Point mutations in a nanobody directed at an enterococcal NifU protein

The target was the NIF system FeS cluster assembly NifU N-terminal domain-containing protein from Enterococcus.

Target sequence: MKRIKDLQELVSYFSEDKTFIHDGYYRIRILDKETIELAFLVAGPCGDTLVHPQITVTLTESSALAIKLIDMYVTPPLFLTREESNKQEIDQQLDKLIEKFINIKNKNTTYS

Starting nanobody, numbered sequentially along the chain: EVQLVESGGGLVQAGGSLRLSCVASGITLGDNALAWYRQPPGNERDWVATIFDGSTNYADSVKGRFTVSRDNAKNTLYLQMNSLEPEDTATYYCWDYDYDIWGQGTLVTVSS

Predicted structure:
Amino acid sequence: MKRIKDLQELVSYFSEDKTFIHDGYYRIRILDKETIELAFLVAGPCGDTLVHPQITVTLTESSALAIKLIDMYVTPPLFLTREESNKQEIDQQLDKLIEKFINIKNKNTTYS
Amino acid sequence: EVQLVESGGGLVQAGGSLRLSCVASGITLGDNALAWYRQPPGNERDWVATIFDGSTNYADSVKGRFTVSRDNAKNTLYLQMNSLEPEDTATYYCWDYDYDIWGQGTLVTVSS
Repeated sequence: MKRIKDLQELVSYFSEDKTFIHDGYYRIRILDKETIELAFLVAGPCGDTLVHPQITVTLTESSALAIKLIDMYVTPPLFLTREESNKQEIDQQLDKLIEKFINIKNKNTTYS
Repeated sequence: EVQLVESGGGLVQAGGSLRLSCVASGITLGDNALAWYRQPPGNERDWVATIFDGSTNYADSVKGRFTVSRDNAKNTLYLQMNSLEPEDTATYYCWDYDYDIWGQGTLVTVSS
């Protein structure tokens, strides 16, 4: 499955501590054997950083499912927990975030 | 056995102050978003305030009057409410994003 392979490669490349790369902060945390957390973060108005977004992903041998999403850069903050009514939206957000991580990884190797 | 318990609600005159507490038991309060919501009588539950990674966000209607904070040593989330208005009358709920659990609520009534 392409999404799982992409995520496995990203996990090996990105740090669990947020790291500034080009346009913002990137981090991937391994929460347990089957759960990872991807986050893109931007500078907030008070000198803090805000997730935009952070997505929790459950991995199986055959699937990678976005189960939770948080976005603190919007007002009100967006909190999604995967359910039938929003599963297409949360999966689209995961695909966009994965693409963003892949693109920034490729830019980082190009500038070496 | 895992639960969030709100307290500190009650009857207060407009202009008054209250401090709400939300104590977690059976778990440690999550490292991701913790939030306060409120449900005015006969209305839907509305977002009030969020604390996440040291940053706080507030609904426009409470900004400058309410302060959210946490005390990790006491495993407690707080909402300091100042300059209360009759429109703040609601049942207030705390919510932990990591566990997707809600407290039972504490009623705040602001009389004019």

All structures and binding effects described here, however plausible, were computed rather than measured.

Trial 1. The mutation N57F replaced a CDR2 asparagine that hydrogen-bonded to the backbone of target M72. Following N57F, the nanobody was predicted to bind more weakly, and the starting design remained the template. No reliable binding pose emerged. A phenyl ring cannot donate the hydrogen bond the amide supplied, which may explain the loss.

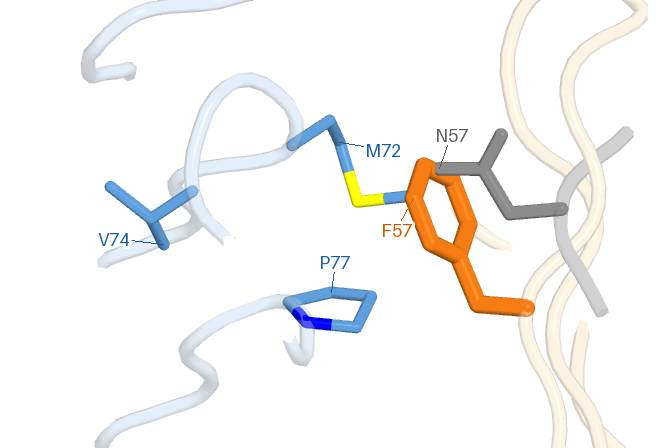
N57F near target M72, V74 and P77, with the old side chain in gray, the new one in orange and target residues in blue. Throughout, dashed lines are the polar contacts of just the one model drawn; the text follows the consensus of the predictions, so the two can differ.

Trial 2. S55T added a methyl group to a CDR2 serine that touched and hydrogen-bonded to target D48. The change seemed to do little to predicted binding and was not kept. Threonine lay against target D48 and L50 without the hydrogen bond, while the contacts of binder Y97 shifted. Added packing may have offset the lost polar contact.

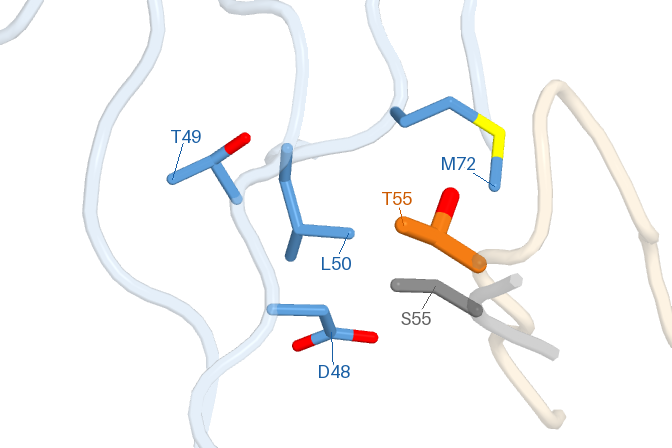
S55T with target D48, T49, L50 and M72.

Trial 3. F52I altered a CDR2 phenylalanine that rested on target V51, I70 and M72. With F52I, the nanobody gripped the target worse in the model, and the template was retained. The variant could not be placed with confidence. Isoleucine is hydrophobic but branches close to the backbone, a shape that perhaps fitted this patch poorly.

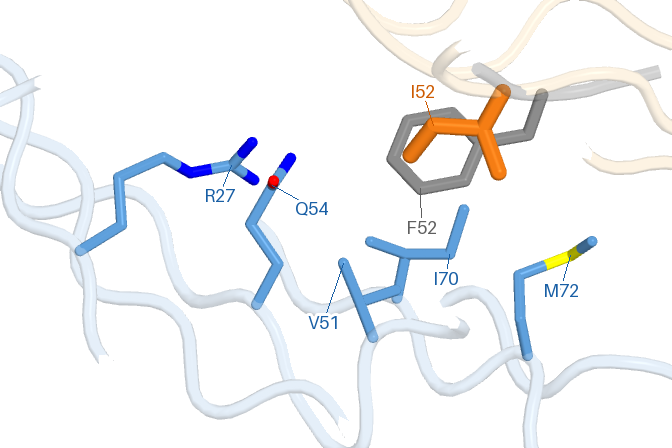
F52I with target R27, V51, Q54, I70 and M72.

Trial 4. F52S exchanged the same ring for a small hydroxyl side chain. When this mutation was made, predicted binding stayed put, as did the template. Serine reached only target M72, but binder D53 gained a salt bridge with target R27, and binder S55 bonded to the backbone of target T49. These polar contacts may have compensated for the missing ring.

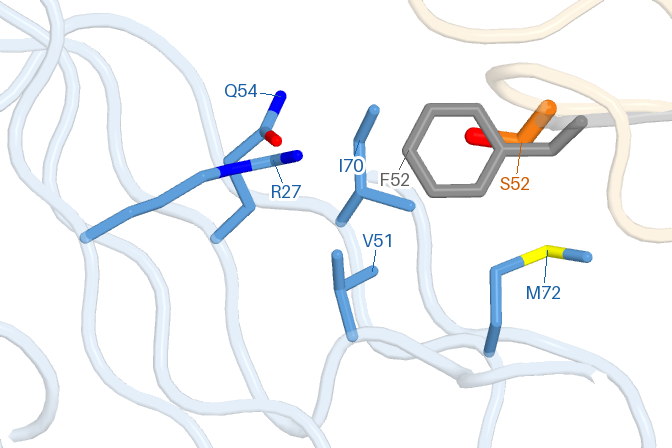
F52S with target R27, V51, Q54, I70 and M72.

Trial 5. F52E put a negative charge where the ring had met target V51, I70 and M72. Following F52E, the computed binding was weaker, and the mutation was dropped. The prediction settled on no convincing arrangement, plausibly because a carboxylate is costly to strip of water against nonpolar side chains.

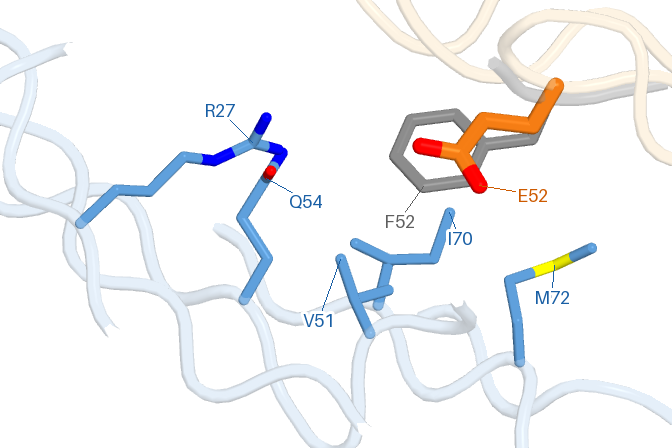
F52E laid onto the template's pose, with target R27, V51, Q54, I70 and M72.

Trial 6. A33R lengthened a CDR1 alanine that sat against target F79. The change seemed to hurt predicted binding and was discarded. No dependable pose was obtained. Arginine may have been too bulky for a site suited to a methyl group, and its charge could have been repelled by target R27 and R29.

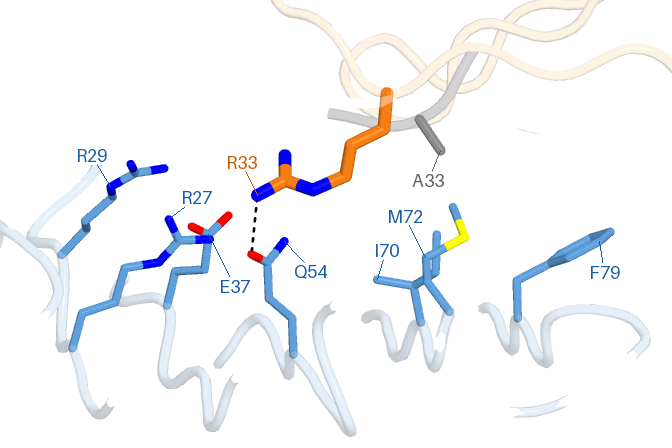
A33R with target R27, R29, I70 and F79.

Trial 7. F52D placed a shorter acid at the position facing target V51, I70 and M72. With F52D, the modelled grip was poorer, so the starting design again stood. As with glutamate, the pose was uncertain. Since neutral serine had been tolerated, the charge was a likelier cause than the loss of the ring.

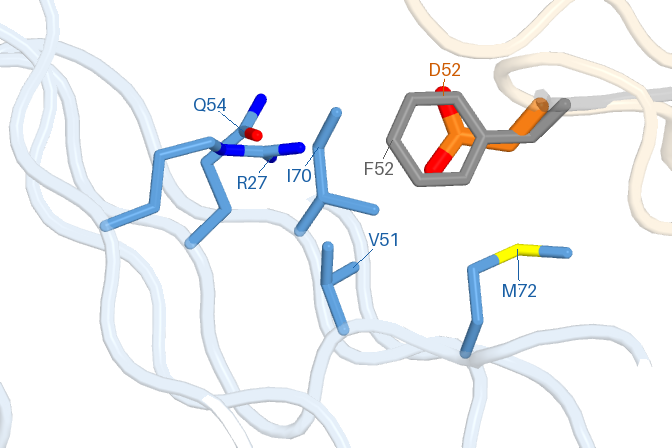
F52D with target R27, V51, Q54, I70 and M72.

Trial 8. Y97F removed the hydroxyl from a CDR3 tyrosine that contacted target K68, L69, I70 and F79, bonding to the L69 backbone and, through its own backbone, to K68. Once the mutation was made, predicted binding went up sharply, and this variant became the template. Phenylalanine nestled against target I70, F79 and L80. Elsewhere, binder W47 reached target T75, F52 reached target Q54, and D98 formed a salt bridge with target K68, while binder N32 and S55 lost hydrogen bonds. Without its hydroxyl, the ring probably settled more easily into these nonpolar surroundings.

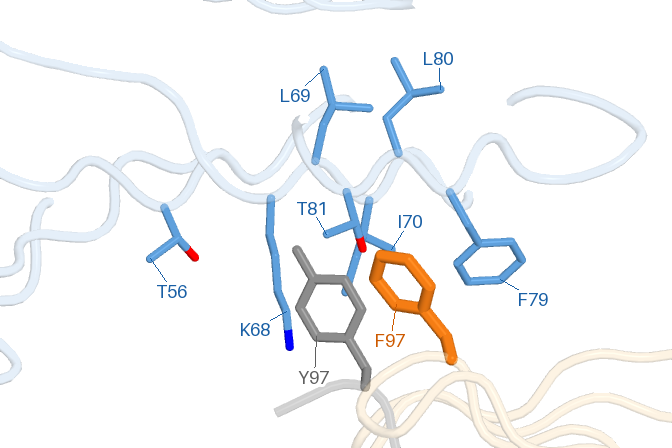
Y97F with target K68, L69, I70, F79 and L80.

Trial 9. N57K replaced the asparagine bonded to the backbone of target M72 with a longer, positively charged residue. Following N57K, the nanobody was expected to bind more strongly, and the mutation joined Y97F in the template. Lysine lay along target M72 and hydrogen-bonded to T75 and to the backbone of M72, Y73 and V74. Its flexible chain apparently delivered a donor to this loop, as phenylalanine could not, outweighing the loss of the contacts that binder W47 and D98 had just gained.

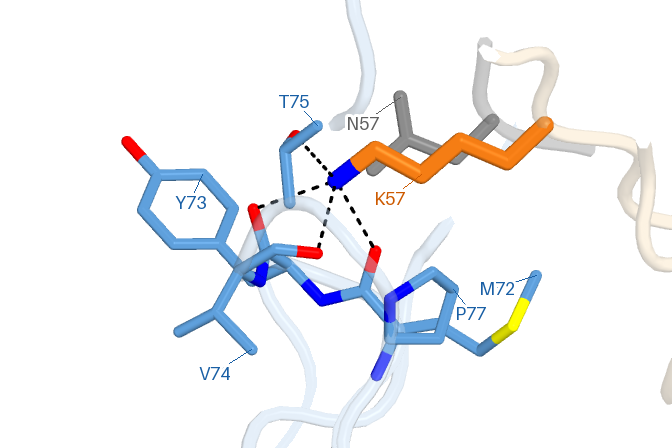
N57K with target M72, Y73, V74, T75 and P77.

Trial 10. F52W enlarged the ring that now touched target V51, Q54, I70 and M72. The change seemed to hurt predicted binding greatly and was rejected. Tryptophan still met target V51, I70 and M72, but binder D53 lost its salt bridge with target R27, present in this template. Binder D98 traded its backbone bond to target K68 for a salt bridge, and binder T50 and K57 reached target P77. The bulky indole may have pushed the nanobody into a less favorable seating.

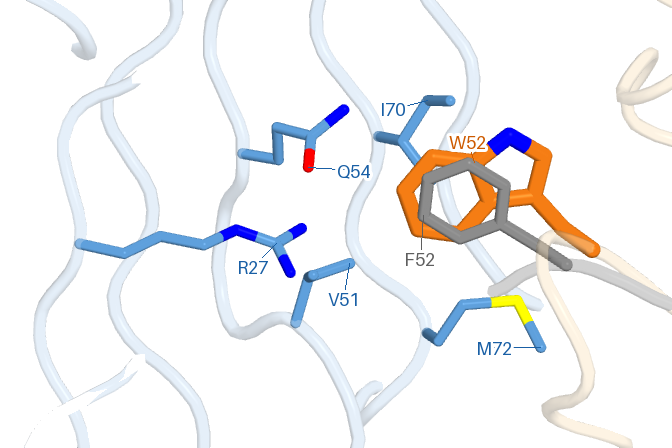
F52W with target R27, V51, Q54, I70 and M72.

Trial 11. F52L substituted a smaller aliphatic side chain for that same ring. With F52L, the nanobody was predicted to grip the target better, and the mutation was carried into the template. Leucine retained the contacts with target V51, I70 and M72, and the backbone of binder T56 gained a hydrogen bond to target D48. Branching farther from the backbone than isoleucine, it probably covered the patch while letting CDR2 sit closer.

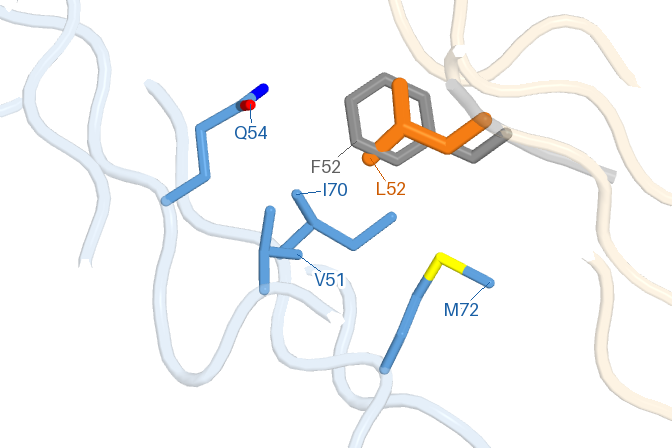
F52L with target V51, Q54, I70 and M72.

Trial 12. S55K changed the serine that now touched target D48 and bonded to the backbone of target T49. On making this mutation, computed binding went down, and the template was left unchanged. Lysine touched target D48 without forming a salt bridge, and both the T49 bond and the bond from binder T56 to D48 disappeared. Given that threonine had been tolerated earlier, the site appeared to prefer a short side chain to a complementary charge.

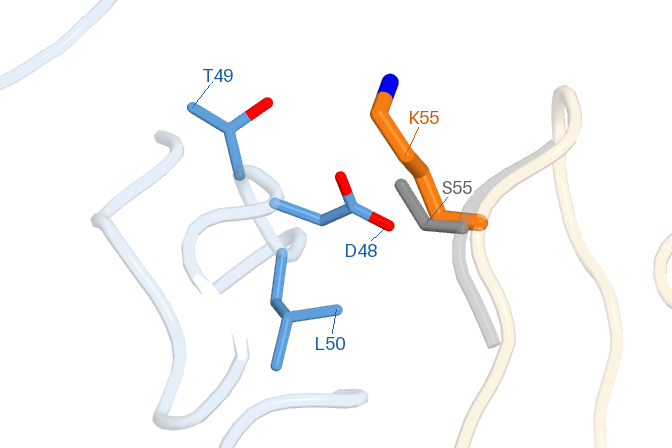
S55K with target D48, T49 and L50.

Trial 13. T50I made a CDR2 residue lying against target M72 and F79 more hydrophobic. Following T50I, predicted binding was about as strong as before, and threonine was kept. Isoleucine preserved both contacts and also reached target P77, suggesting that extra nonpolar surface was accommodated here but added little.

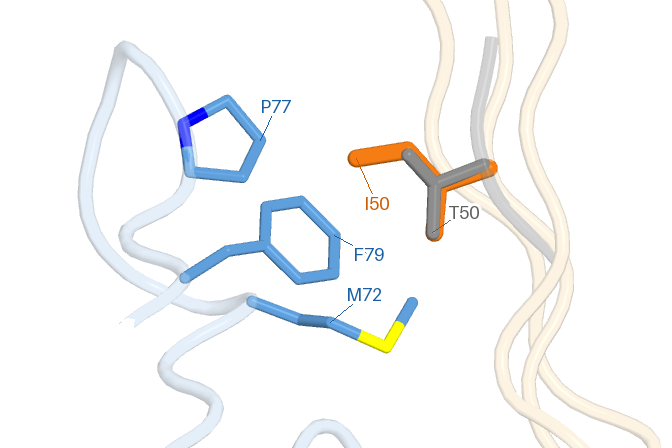
T50I with target M72, P77 and F79.

Trial 14. D53N neutralized a CDR2 aspartate that formed salt bridges with target R27 and R29. The change seemed to do almost nothing to predicted binding and was not adopted. Asparagine only grazed target R29. The salt bridges may have been worth little because water competes well for exposed charges.

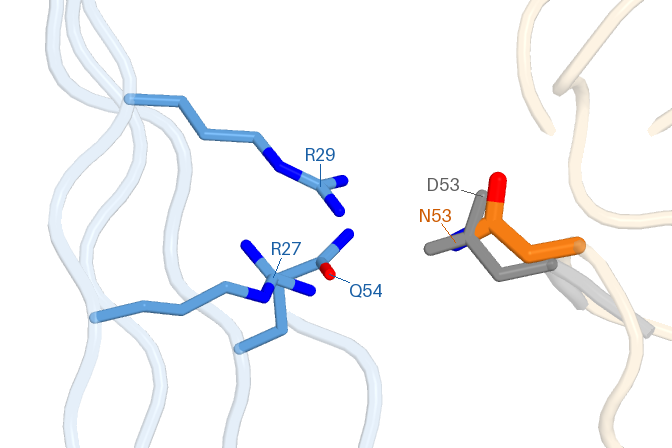
D53N with target R27, R29 and Q54.

Trial 15. F97L removed the CDR3 ring, which in this template contacted target K68, L69, F79 and L80. With F97L, the modelled grip was far worse, and phenylalanine stayed. Leucine kept the backbone bond to target K68 but packed only against I70 and F79, and binder T56 lost its bond to target D48. The site probably needed the reach and flat face of an aromatic ring.

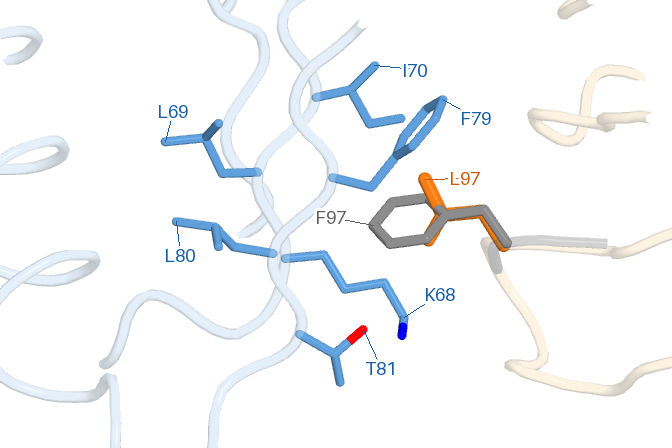
F97L with target K68, L69, I70, F79 and L80.

Trial 16. D98Y replaced a CDR3 aspartate whose backbone bonded to target K68. When the mutation was made, predicted binding stayed roughly level, leaving the template as it was. Tyrosine kept that bond, and binder K57 gained packing against target T75. A contact made through the backbone was presumably indifferent to the side chain.

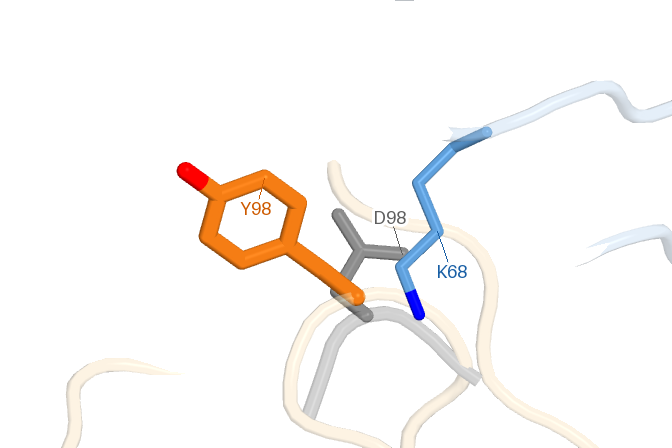
D98Y with target K68.

Trial 17. L52I exchanged the leucine on target V51, I70 and M72 for its isomer. Following L52I, the nanobody was predicted to bind more weakly, so leucine was retained. Isoleucine no longer reached target V51, and binder T50 lost contact with target F79. As in trial 3, branching next to the backbone seemed ill suited to this position.

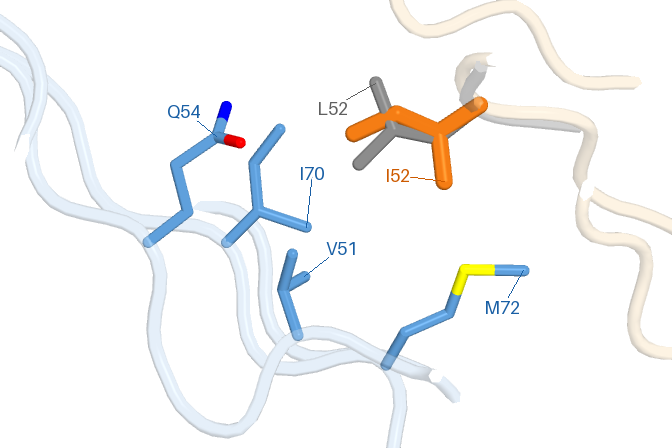
L52I with target V51, Q54, I70 and M72.

The best design was the template from trial 11, F52L+N57K+Y97F. It had a confidently modelled interface and was predicted to bind far better than the starting nanobody.

Final sequence: EVQLVESGGGLVQAGGSLRLSCVASGITLGDNALAWYRQPPGNERDWVATILDGSTKYADSVKGRFTVSRDNAKNTLYLQMNSLEPEDTATYYCWDFDYDIWGQGTLVTVSS

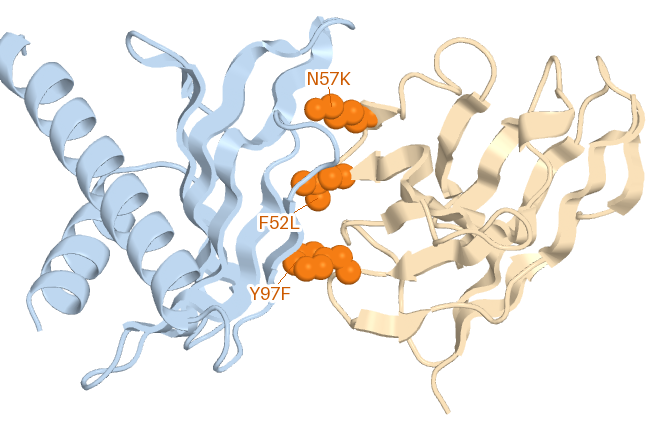
The final complex, with the target in pale blue, the nanobody in pale orange and the mutated side chains as orange spheres.

Overall, the predictions favored an interface carried by binder positions 97, 52 and 57. At 97 they preferred an aromatic ring without a hydroxyl against target L69, F79 and L80, with phenylalanine far ahead of tyrosine and leucine. At 52 they favored leucine on target V51, I70 and M72; serine matched phenylalanine, whereas acids, isoleucine and especially tryptophan fared worse. At 57 they favored a long hydrogen-bond donor, lysine, reaching the target loop from M72 to T75, and disfavored phenylalanine.

Around this core, binder W47 on target P76 and P77 and binder W95 on target F79 supplied packing that was never varied. The predictions favored keeping binder positions 33 and 55 small, avoiding arginine and lysine respectively. Positions 50, 53 and 98 each tolerated the substitution tried, so neither added hydrophobic contact with target P77 nor salt bridges to target R27 and R29 appeared decisive.